Student: The target is a putative bacterial metallo-hydrolase: MEIKVLPVGAYEANCYILLDENTKEAAVIDPGDSGKFIIDTIKDLKCKVKYIILTHGHLDHTGAVDDLKKEFNAPVCINEKDEKLASKSSFIFGEIKSDKYIKEGDILEIGNIKLKCIETPGHTPGGMSFLVDNIVFTGDTLFFCSIGRTDFEGGDYSTIINSIKTKLTVLPDDTIVLPGHGPKSSIKNEKMNNPFL

The starting binder is a nanobody, numbered sequentially rather than by an antibody scheme: QVQLQESGGGLVQPGGSLRLSCAASGRISSDYSSSWFRQAPGKEREFVATARSIDGRTFYADSVQGRFTVSRDNAKNTVYLQMNSLKPEDTAVYYCAIIEYGPNGQARPYWGQGTQVTVSS

In silico complex, binder last:
């Protein structure tokens, strides 16, 4: 299993490419900007894009979705609550037309990779995290020594704290956190050092 | 470094009112929230109210909606919590917080030391 990190756009949102090296199947998580750069990177990997997966519906995580969907003809996955909220909001949310709704407990198969969907609302109502092996993609729920802001439309502070405490900090301590912005972390580090926890 | 000084806690009868103050000093970005949290004995810290710096929008926990009001005096760098119709379940240590936002939406909290509010006959 190989993971590439592409910080993209003005806010340097982390686009992840999750590749099963044996089957050459891949998923793209949060293609926020720079569609041509992301597409060229994927083509150099010589892989089939099976899913385009969104942690949440904000514009800086969704900006290249249409470019990738057109190029690879892959289904776009998001939680239904964020697609519904995006249809009513034009300032912070991207224009999203998904092909598949994802929810708590769903498993997305990328070759032999089994990516588990975890609902982690609070930054947005449909915020998602994705677990594979000892790695969790947290979007804008949990960052290195920080959390996502909750003062945009659909955000809620008590909800994000509950998501982190009941869904993320219960994972094994050595679980690697791959956030939507900034450097990676671990569940252990966030339990010890996160000023919100 | 931001420093916070709370005041205004005390003992009050049920149905009474209190006004908490939180004076902030130090350098704060233009994008932040001024927030109130509380912690009752044996319970986790919970959100109470917030005021957003950029547009002044306010948000309240359901348990205090309609009874508590958050406001800000920009000239004094002070945020207030007006607490009306107080109930015994409002008894807690009340914390002021500044939640500063970075350009990537990352949040950083600055916590006050807390002030005790006790609602008892």
């Amino acid at each position: 299993m190989e993971i590439k990190v592409l910080p993209v756009g003005a806010y340097e949102a982390n686009c992840y490419i999750l590749l099963d090296e044996n089957t050459k199947e891949a998923a793209v998580i949060d293609p926020g900007d720079s569609g041509k750069f992301i597409i060229d990177t994927i083509k150099d990997l010589k892989c089939k894009v099976k899913y385009i997966i969104l942690t949440h519906g904000h514009l800086d995580h969704t900006g290249a979705v249409d470019d990738l969907k057109k190029e690879f003809n892959a289904p776009v996955c998001i939680n239904e609550k964020d697609e519904k909220l995006a249809s009513k909001s034009s300032f912070i949310f991207g224009e999203i037309k998904s092909d598949k709704y994802i929810k708590e407990g769903d498993i997305l198969e990328i070759g032999n990779i089994k990516l588990k969907c975890i609902e982690t609302p609070g930054h947005t109502p449909g915020g998602m995290s994705f677990l594979v092996d000892n790695i969790v993609f947290t979007g804008d729920t949990l960052f290195f020594c920080s959390i996502g802001r909750t003062d945009f439309e659909g955000g809620d502070y008590s909800t994000i704290i509950n998501s982190i405490k009941t869904k993320l900090t219960v994972l094994p301590d050595d679980t690697i956190v791959l956030p939507g912005h900034g450097p990676k972390s671990s569940i252990k580090n966030e339990k010890m050092n996160n000023p919100f926890l | 470094q931001v420093q916070l000084q709370e005041s205004g806690g005390g003992l009050v009868q049920p149905g009474g009112s209190l006004r908490l103050s939180c004076a902030a000093s130090g350098r704060i970005s233009s994008d932040y929230s001024s927030s109130w949290f509380r912690q009752a004995p044996g319970k986790e810290r919970e959100f109470v109210a917030t005021a957003r710096s950029i547009d002044g929008r306010t948000f309240y926990a359901d348990s205090v909606q309609g009874r508590f009001t958050v406001s800000r005096d920009n000239a004094k760098n002070t945020v207030y919590l007006q607490m009306n119709s107080l109930k015994p379940e409002d008894t807690a240590v009340y914390y002021c917080a500044i939640i500063e936002y970075g350009p990537n939406g990352q949040a950083r909290p600055y916590w006050g030391q807390g002030t005790q509010v006790t609602v008892s006959s």

How does it sit?

Tutor: Every structure and outcome here is computed, judged at a predicted interface rather than measured. The nanobody's CDR3 runs along a target loop, with Gly105 and Ala107 bonding backbone to backbone with target Arg149 and Ile147. Its Ile99, Ala107 and Pro109 gather around target Phe196. Binder Asp31, Arg52 and Glu44 form salt bridges with target Arg149, Asp151 and Lys165 respectively, while framework Phe37 and Phe47 rest against Tyr157 on a target helix.

Student: With that as the baseline, compare the nanobody candidate p.Arg52Asn/p.Ile99Ala/p.Tyr101His. Which binds more tightly?

Tutor: The baseline, by a wide predicted margin. The candidate has no reliable placement, so its contacts are unknown. It gives up the charge paired with target Asp151, shortens the side chain against target Phe196 and replaces the tyrosine lying on target Arg149 and Asp151. Any of these could matter.

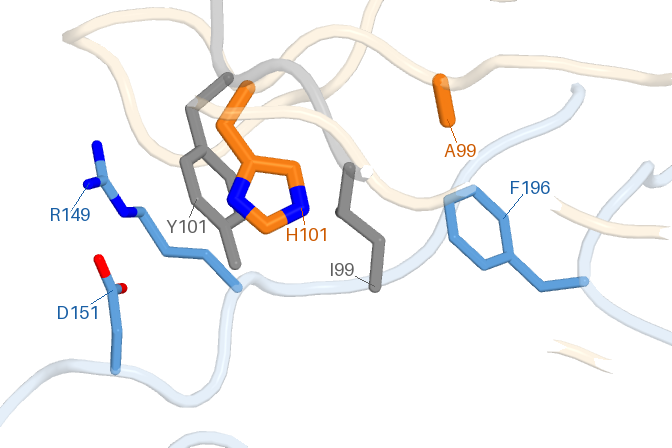
Substitutions p.Tyr101His and p.Ile99Ala, with old side chains gray, new ones orange, and target Arg149, Asp151 and Phe196 blue. Throughout, dashed lines are the polar contacts of just the one model drawn; the text counts only contacts that most of the models share.

Student: Should I expect p.Gly105Asn/p.Gln106Pro to leave binding intact, or change it?

Tutor: Expect a change, much for the worse, with no dependable pose. In the baseline, Gln106 leans on target Phe143. Proline restricts the backbone and might disturb the neighbouring bond to target Arg149, but the two substitutions cannot be separated here.

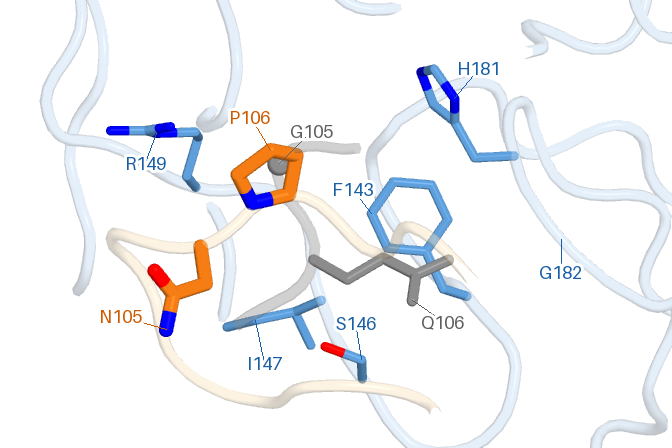
Substitutions p.Gln106Pro and p.Gly105Asn, with target Phe143, Arg149 and His181.

Student: Could p.Ile99Val/p.Ala107His cost the binder some grip?

Tutor: Yes, the predicted grip loosens greatly, and the docking becomes uncertain. Both original residues touch target Phe196. Valine offers it less surface, and histidine may be too bulky where the binder's backbone meets target Ser146 and Ile147.

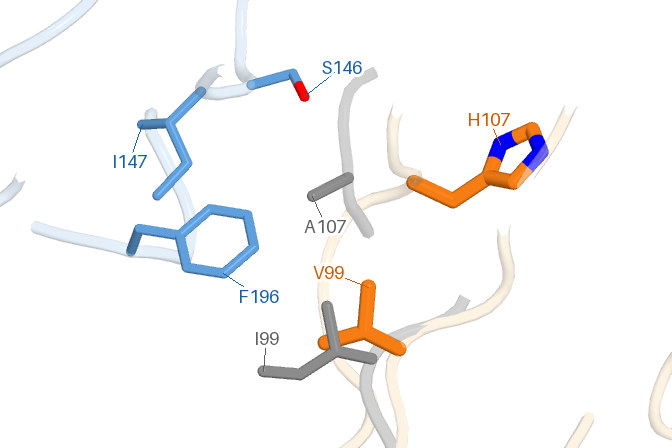
Substitutions p.Ala107His and p.Ile99Val, overlaid on the baseline pose, with target Ser146, Ile147 and Phe196.

Student: Is it true that p.Asn104Gly/p.Ala107Ser would leave binding unaffected?

Tutor: No, predicted binding rises, and this becomes the baseline. Where Asn104 rests against target His181, Gly104 hydrogen-bonds to it through the backbone. Ser107 keeps alanine's contacts and adds hydrogen bonds to the backbone of target Ile147 and Arg149. A small hydroxyl seems to suit that close-lying backbone, though either substitution could supply the gain.

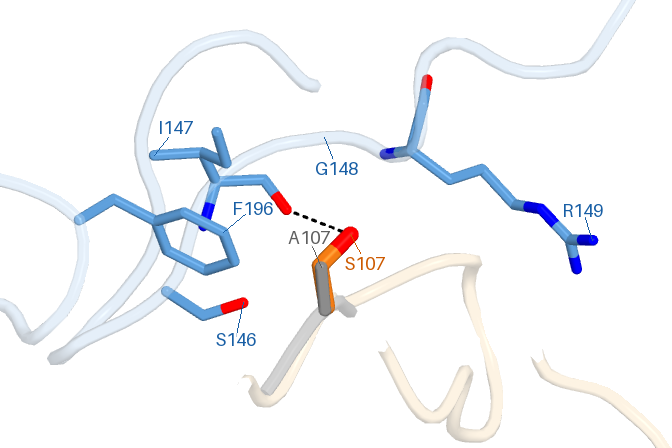
Substitution p.Ala107Ser, with target Ser146 through Arg149 and Phe196.

Student: What verdict would you give p.Phe59Tyr/p.Tyr101Ile?

Tutor: Strongly unfavourable; predicted binding falls and no trustworthy pose emerges. Binder Phe59 only grazes target Asp151, whereas Tyr101 lies against both that residue and target Arg149. Branched isoleucine may be a poor stand-in for a flat ring, although the added hydroxyl at 59 could also contribute.

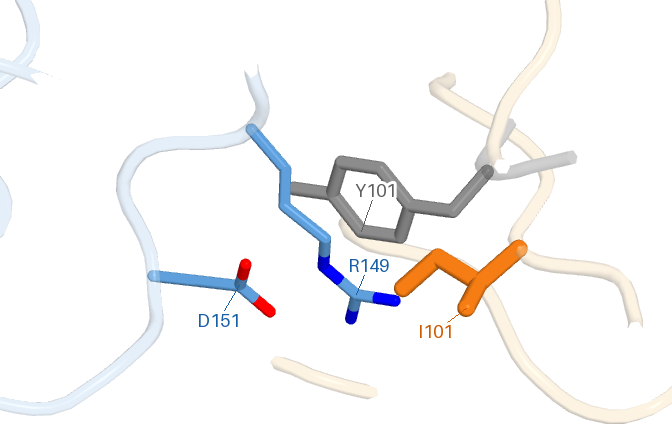
Substitution p.Tyr101Ile, overlaid on the baseline pose, with target Arg149 and Asp151.

Student: Does p.Gly105Asp/p.Pro109Ala make it bind better?

Tutor: No, it is predicted to bind far worse, without a settled placement. Binder Pro109 nestles against target Pro195 and Phe196, so alanine probably sacrifices packing and rigidity. Aspartate also brings a charge to where Gly105 pairs with the backbone of target Arg149, which may be costly.

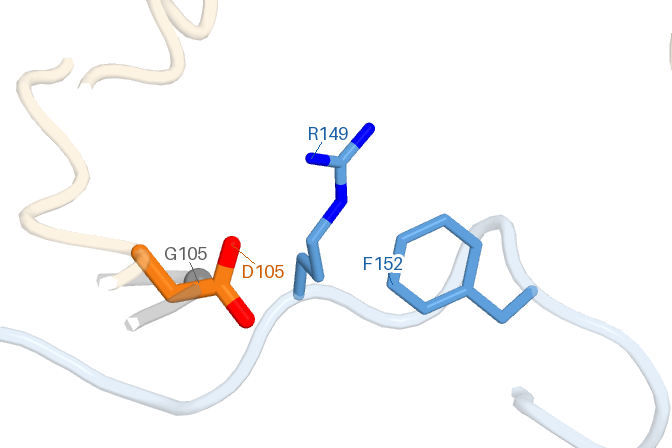
Substitution p.Gly105Asp, overlaid on the baseline pose, with target Arg149 and Phe152.

Student: Which binds more tightly, p.Gln106Pro/p.Ser107Ala or the baseline?

Tutor: The baseline is predicted to, by far; the candidate's pose is unreliable. Alanine removes the hydroxyl bonding to target Ile147 and Arg149, yet the starting design docks with alanine there. Suspicion therefore falls on proline replacing the glutamine against target Phe143, a feature of two poor candidates now.

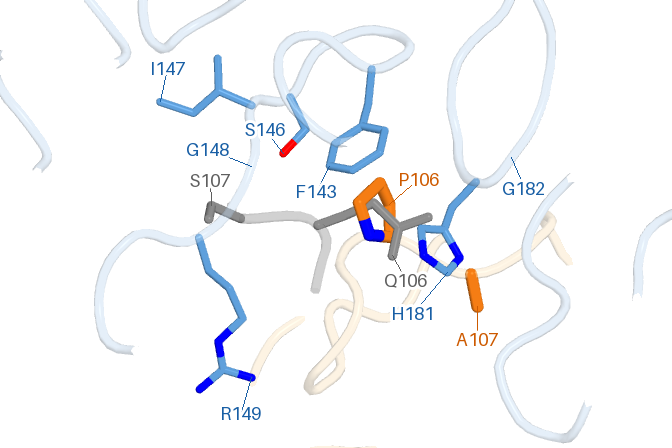
Substitutions p.Gln106Pro and p.Ser107Ala, with target Phe143, Ile147 and Arg149.

Student: Would p.Ile99Thr/p.Tyr101Ser/p.Gly104Tyr preserve binding or change it?

Tutor: Change it, sharply for the worse in the prediction, leaving no credible arrangement. Threonine puts polarity beside target Phe196, serine removes the ring against target Arg149 and Asp151, and tyrosine adds bulk near target His181. Lost packing and crowding are both plausible.

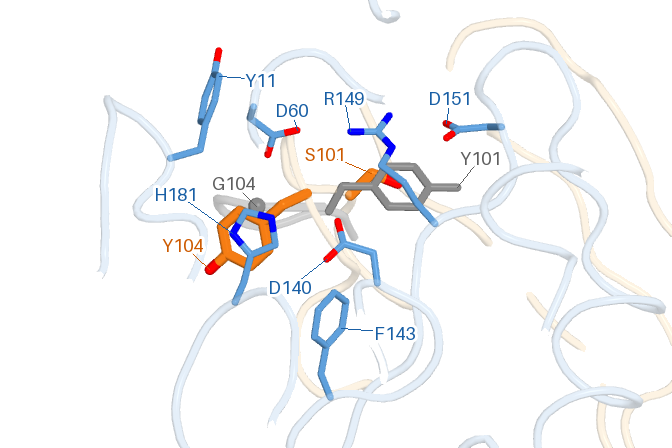
Substitutions p.Gly104Tyr and p.Tyr101Ser, with target Tyr11, Arg149, Asp151 and His181.

Student: Could p.Arg52Ser/p.Gly105Asn/p.Gln106Glu cost some grip?

Tutor: No, the modelled grip tightens, and all three join the baseline. Asn105 keeps the backbone bond to target Arg149 and adds packing against target His123, Arg149 and Phe152. Glu106, like glutamine, leans on target Phe143. Ser52 loses the salt bridge but hydrogen-bonds to target Asp151, while binder Ile54 now reaches target Phe152 and binder Arg57 bonds to the backbone of target Asp151. Perhaps the shorter residue lets CDR2 settle closer, but no single substitution can take the credit.

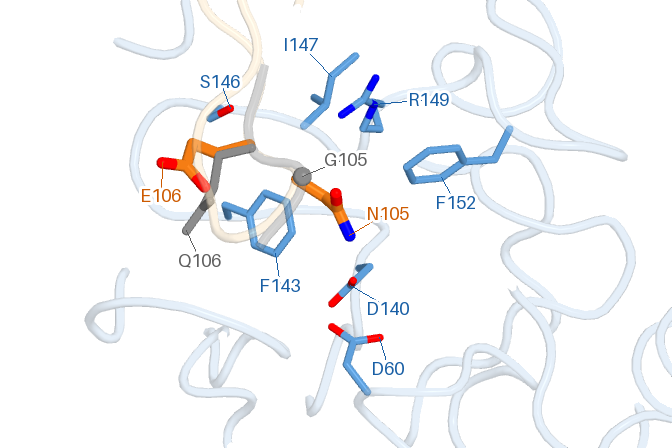
Substitutions p.Gly105Asn and p.Gln106Glu, with target Phe143, Arg149 and Phe152.

Student: Would binding be unaffected by p.Asn105Val/p.Arg108Phe?

Tutor: No, predicted binding drops. Val105 retains the contacts with target His123 and Arg149, but trades target Phe152 for Asp140 and Phe143. A nonpolar group beside that aspartate may fit less well than an amide. Binder residue 108 only brushes target Phe196 either way, so contacts reveal little about its part.

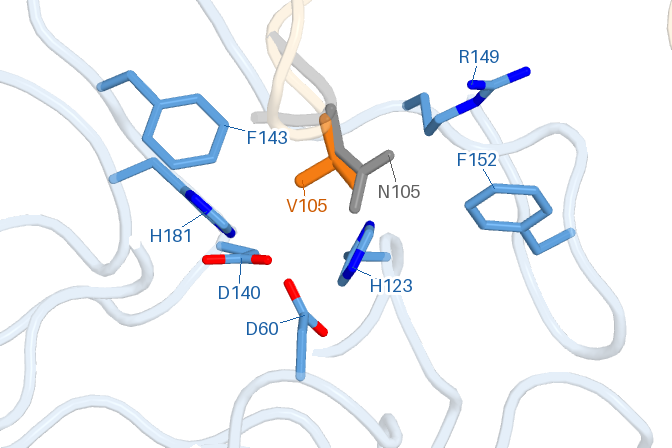
Substitution p.Asn105Val, with target His123, Asp140, Phe143, Arg149 and Phe152.

Student: What is your verdict on p.Ser52Asp/p.Asn105Pro?

Tutor: Very unfavourable; computed binding plunges, and the pose is undetermined. Aspartate replaces a hydrogen-bond partner of target Asp151 with a like charge, probably repelling it. Proline lacks a backbone amide hydrogen and may disrupt the pairing with target Arg149.

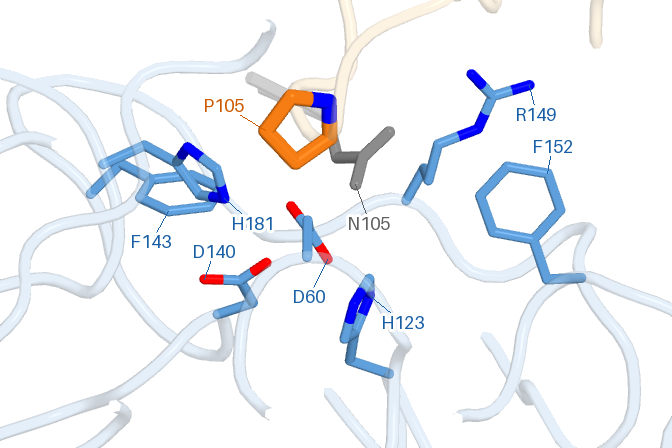
Substitution p.Asn105Pro, with target His123, Arg149 and Phe152.

Student: Does p.Phe59Tyr/p.Tyr101Phe/p.Gly104Val improve binding?

Tutor: No, it is expected to bind far worse, and cannot be placed with confidence. Binder Phe59 and Tyr101 both lie against target Asp151 in this baseline, so adding or removing a hydroxyl could matter. Gly104 now only skims target Tyr11, Asp140, Phe143 and His181, but its small size or flexibility may be needed.

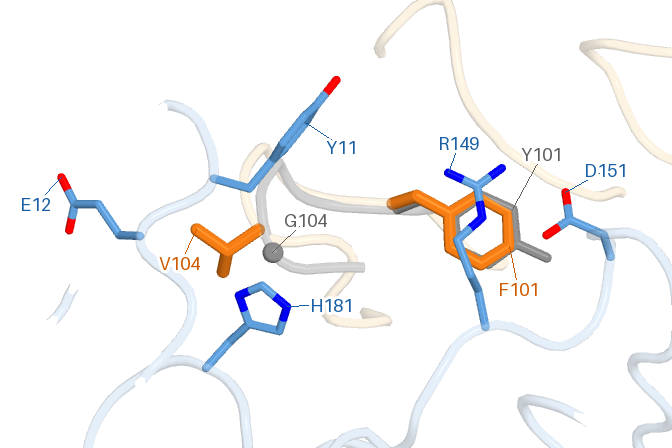
Substitutions p.Gly104Val and p.Tyr101Phe, with target Tyr11, Arg149, Asp151 and His181.

Student: Compare p.Ile54Phe/p.Tyr101Glu/p.Gly104Leu with the baseline: which holds tighter?

Tutor: The baseline, with a large predicted lead; the candidate finds no convincing pose. Glutamate swaps a ring for a negative charge near target Asp151. Phenylalanine may crowd the spot where Ile54 meets target Asp151 and Phe152, and leucine might do likewise near target His181.

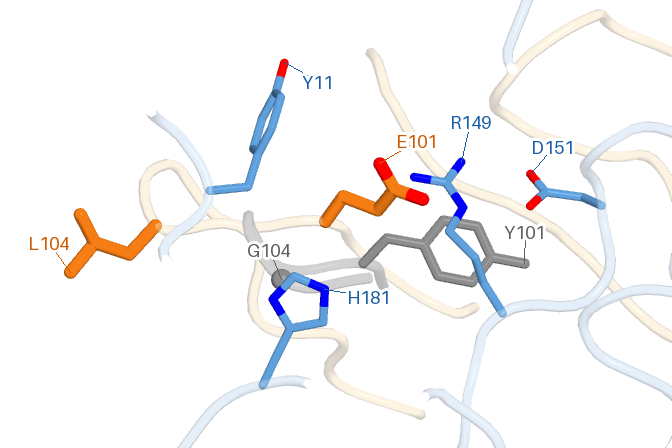
Substitutions p.Gly104Leu and p.Tyr101Glu, overlaid on the baseline pose, with target Tyr11, Arg149, Asp151 and His181.

Student: Should p.Ser52Arg/p.Asn105Gly/p.Ser107Ala leave binding intact, or change it?

Tutor: Change it, for the worse, according to the prediction. These reversions restore the salt bridge to target Asp151, but remove the packing of Asn105 and the side-chain bond from Ser107 to target Ile147. Binder Ile54 also loses target Phe152, and binder Arg57 its bond to target Asp151. The salt bridge apparently cannot repay those combined losses.

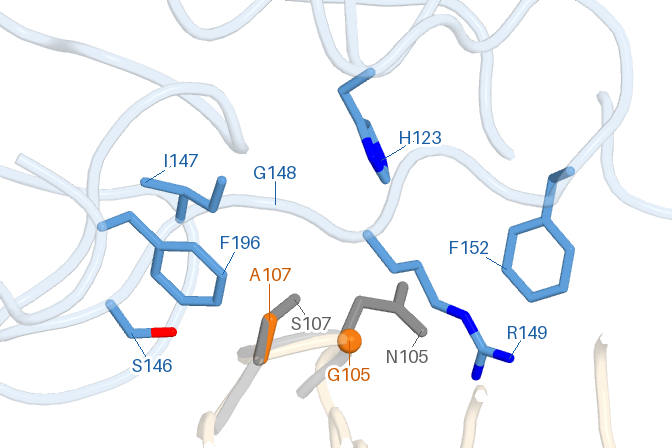
Substitutions p.Asn105Gly and p.Ser107Ala, with target His123, Ile147, Arg149 and Phe152.

Student: Could p.Gly104Phe/p.Ser107Arg cost the binder some grip?

Tutor: Yes, the predicted grip loosens severely, with no clear docking. Both substitutions replace small residues with large ones. Arginine probably cannot fit where Ser107 tucks against target Ser146, Ile147 and Phe196, and phenylalanine may crowd the surface Gly104 merely skims.

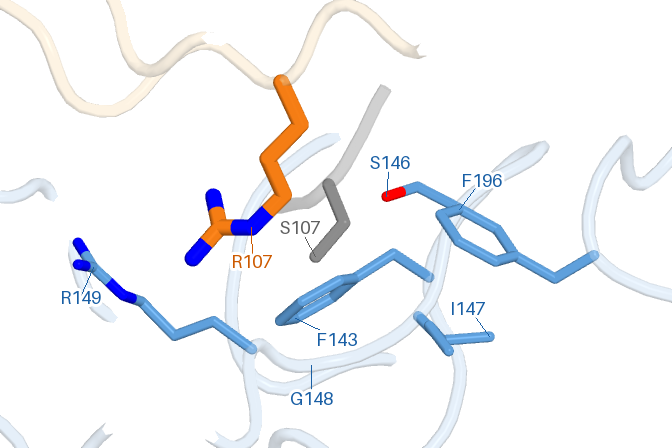
Substitution p.Ser107Arg, overlaid on the baseline pose, with target Ser146, Ile147 and Phe196.

Student: Is it true that p.Tyr101Phe/p.Asn105Gln/p.Ser107Thr would leave binding unaffected?

Tutor: No, predicted binding drops steeply, and the placement is doubtful. Each change is conservative: a hydroxyl removed near target Asp151, a longer amide near target His123 and Phe152, a methyl added near target Ile147. Together they suggest a closely fitted site, without identifying a culprit.

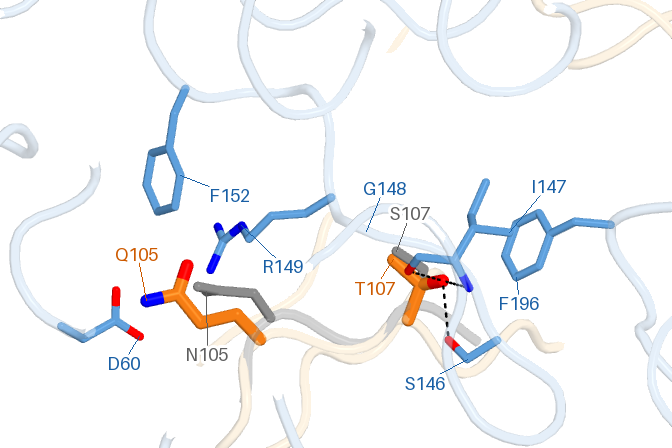
Substitutions p.Asn105Gln and p.Ser107Thr, with target Ile147, Arg149, Phe152 and Phe196.

Student: Which design is best overall?

Tutor: The one carrying p.Arg52Ser/p.Asn104Gly/p.Gly105Asn/p.Gln106Glu/p.Ala107Ser, which has a confidently modelled interface and is predicted to bind far better than the start: QVQLQESGGGLVQPGGSLRLSCAASGRISSDYSSSWFRQAPGKEREFVATASSIDGRTFYADSVQGRFTVSRDNAKNTVYLQMNSLKPEDTAVYYCAIIEYGPGNESRPYWGQGTQVTVSS

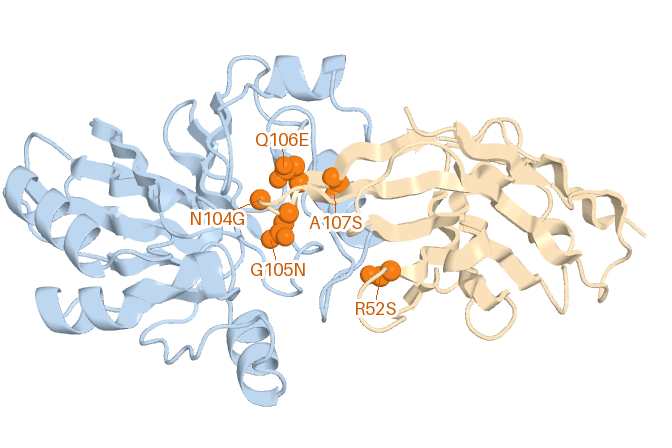
The final complex, with the target pale blue, the binder pale orange and side chains differing from the start as orange spheres.

Student: What does this target want from a binder?

Tutor: The predictions favor a CDR3 that pairs its backbone with target Ile147 and Arg149. That goes with glycine at binder position 104, a compact amide at 105, glutamate or glutamine at 106 against target Phe143, and serine's small hydroxyl at 107. Around it, they favor keeping binder Tyr101 on target Arg149 and Asp151, and nonpolar Ile99 and Pro109 on target Phe196.

In CDR2, they favor small, polar Ser52, with Ile54, Arg57 and Phe59 gathered around target Asp151 and Phe152. The framework rings on target Tyr157 and the salt bridges from binder Asp31 and Glu44 persist, though no candidate tests them.

The predictions argue against proline at binder positions 105 or 106, bulk at 104 or 107, acidic residues facing target Asp151, and replacing Tyr101. Since the substitutions all come in groups, each of these preferences remains an inference.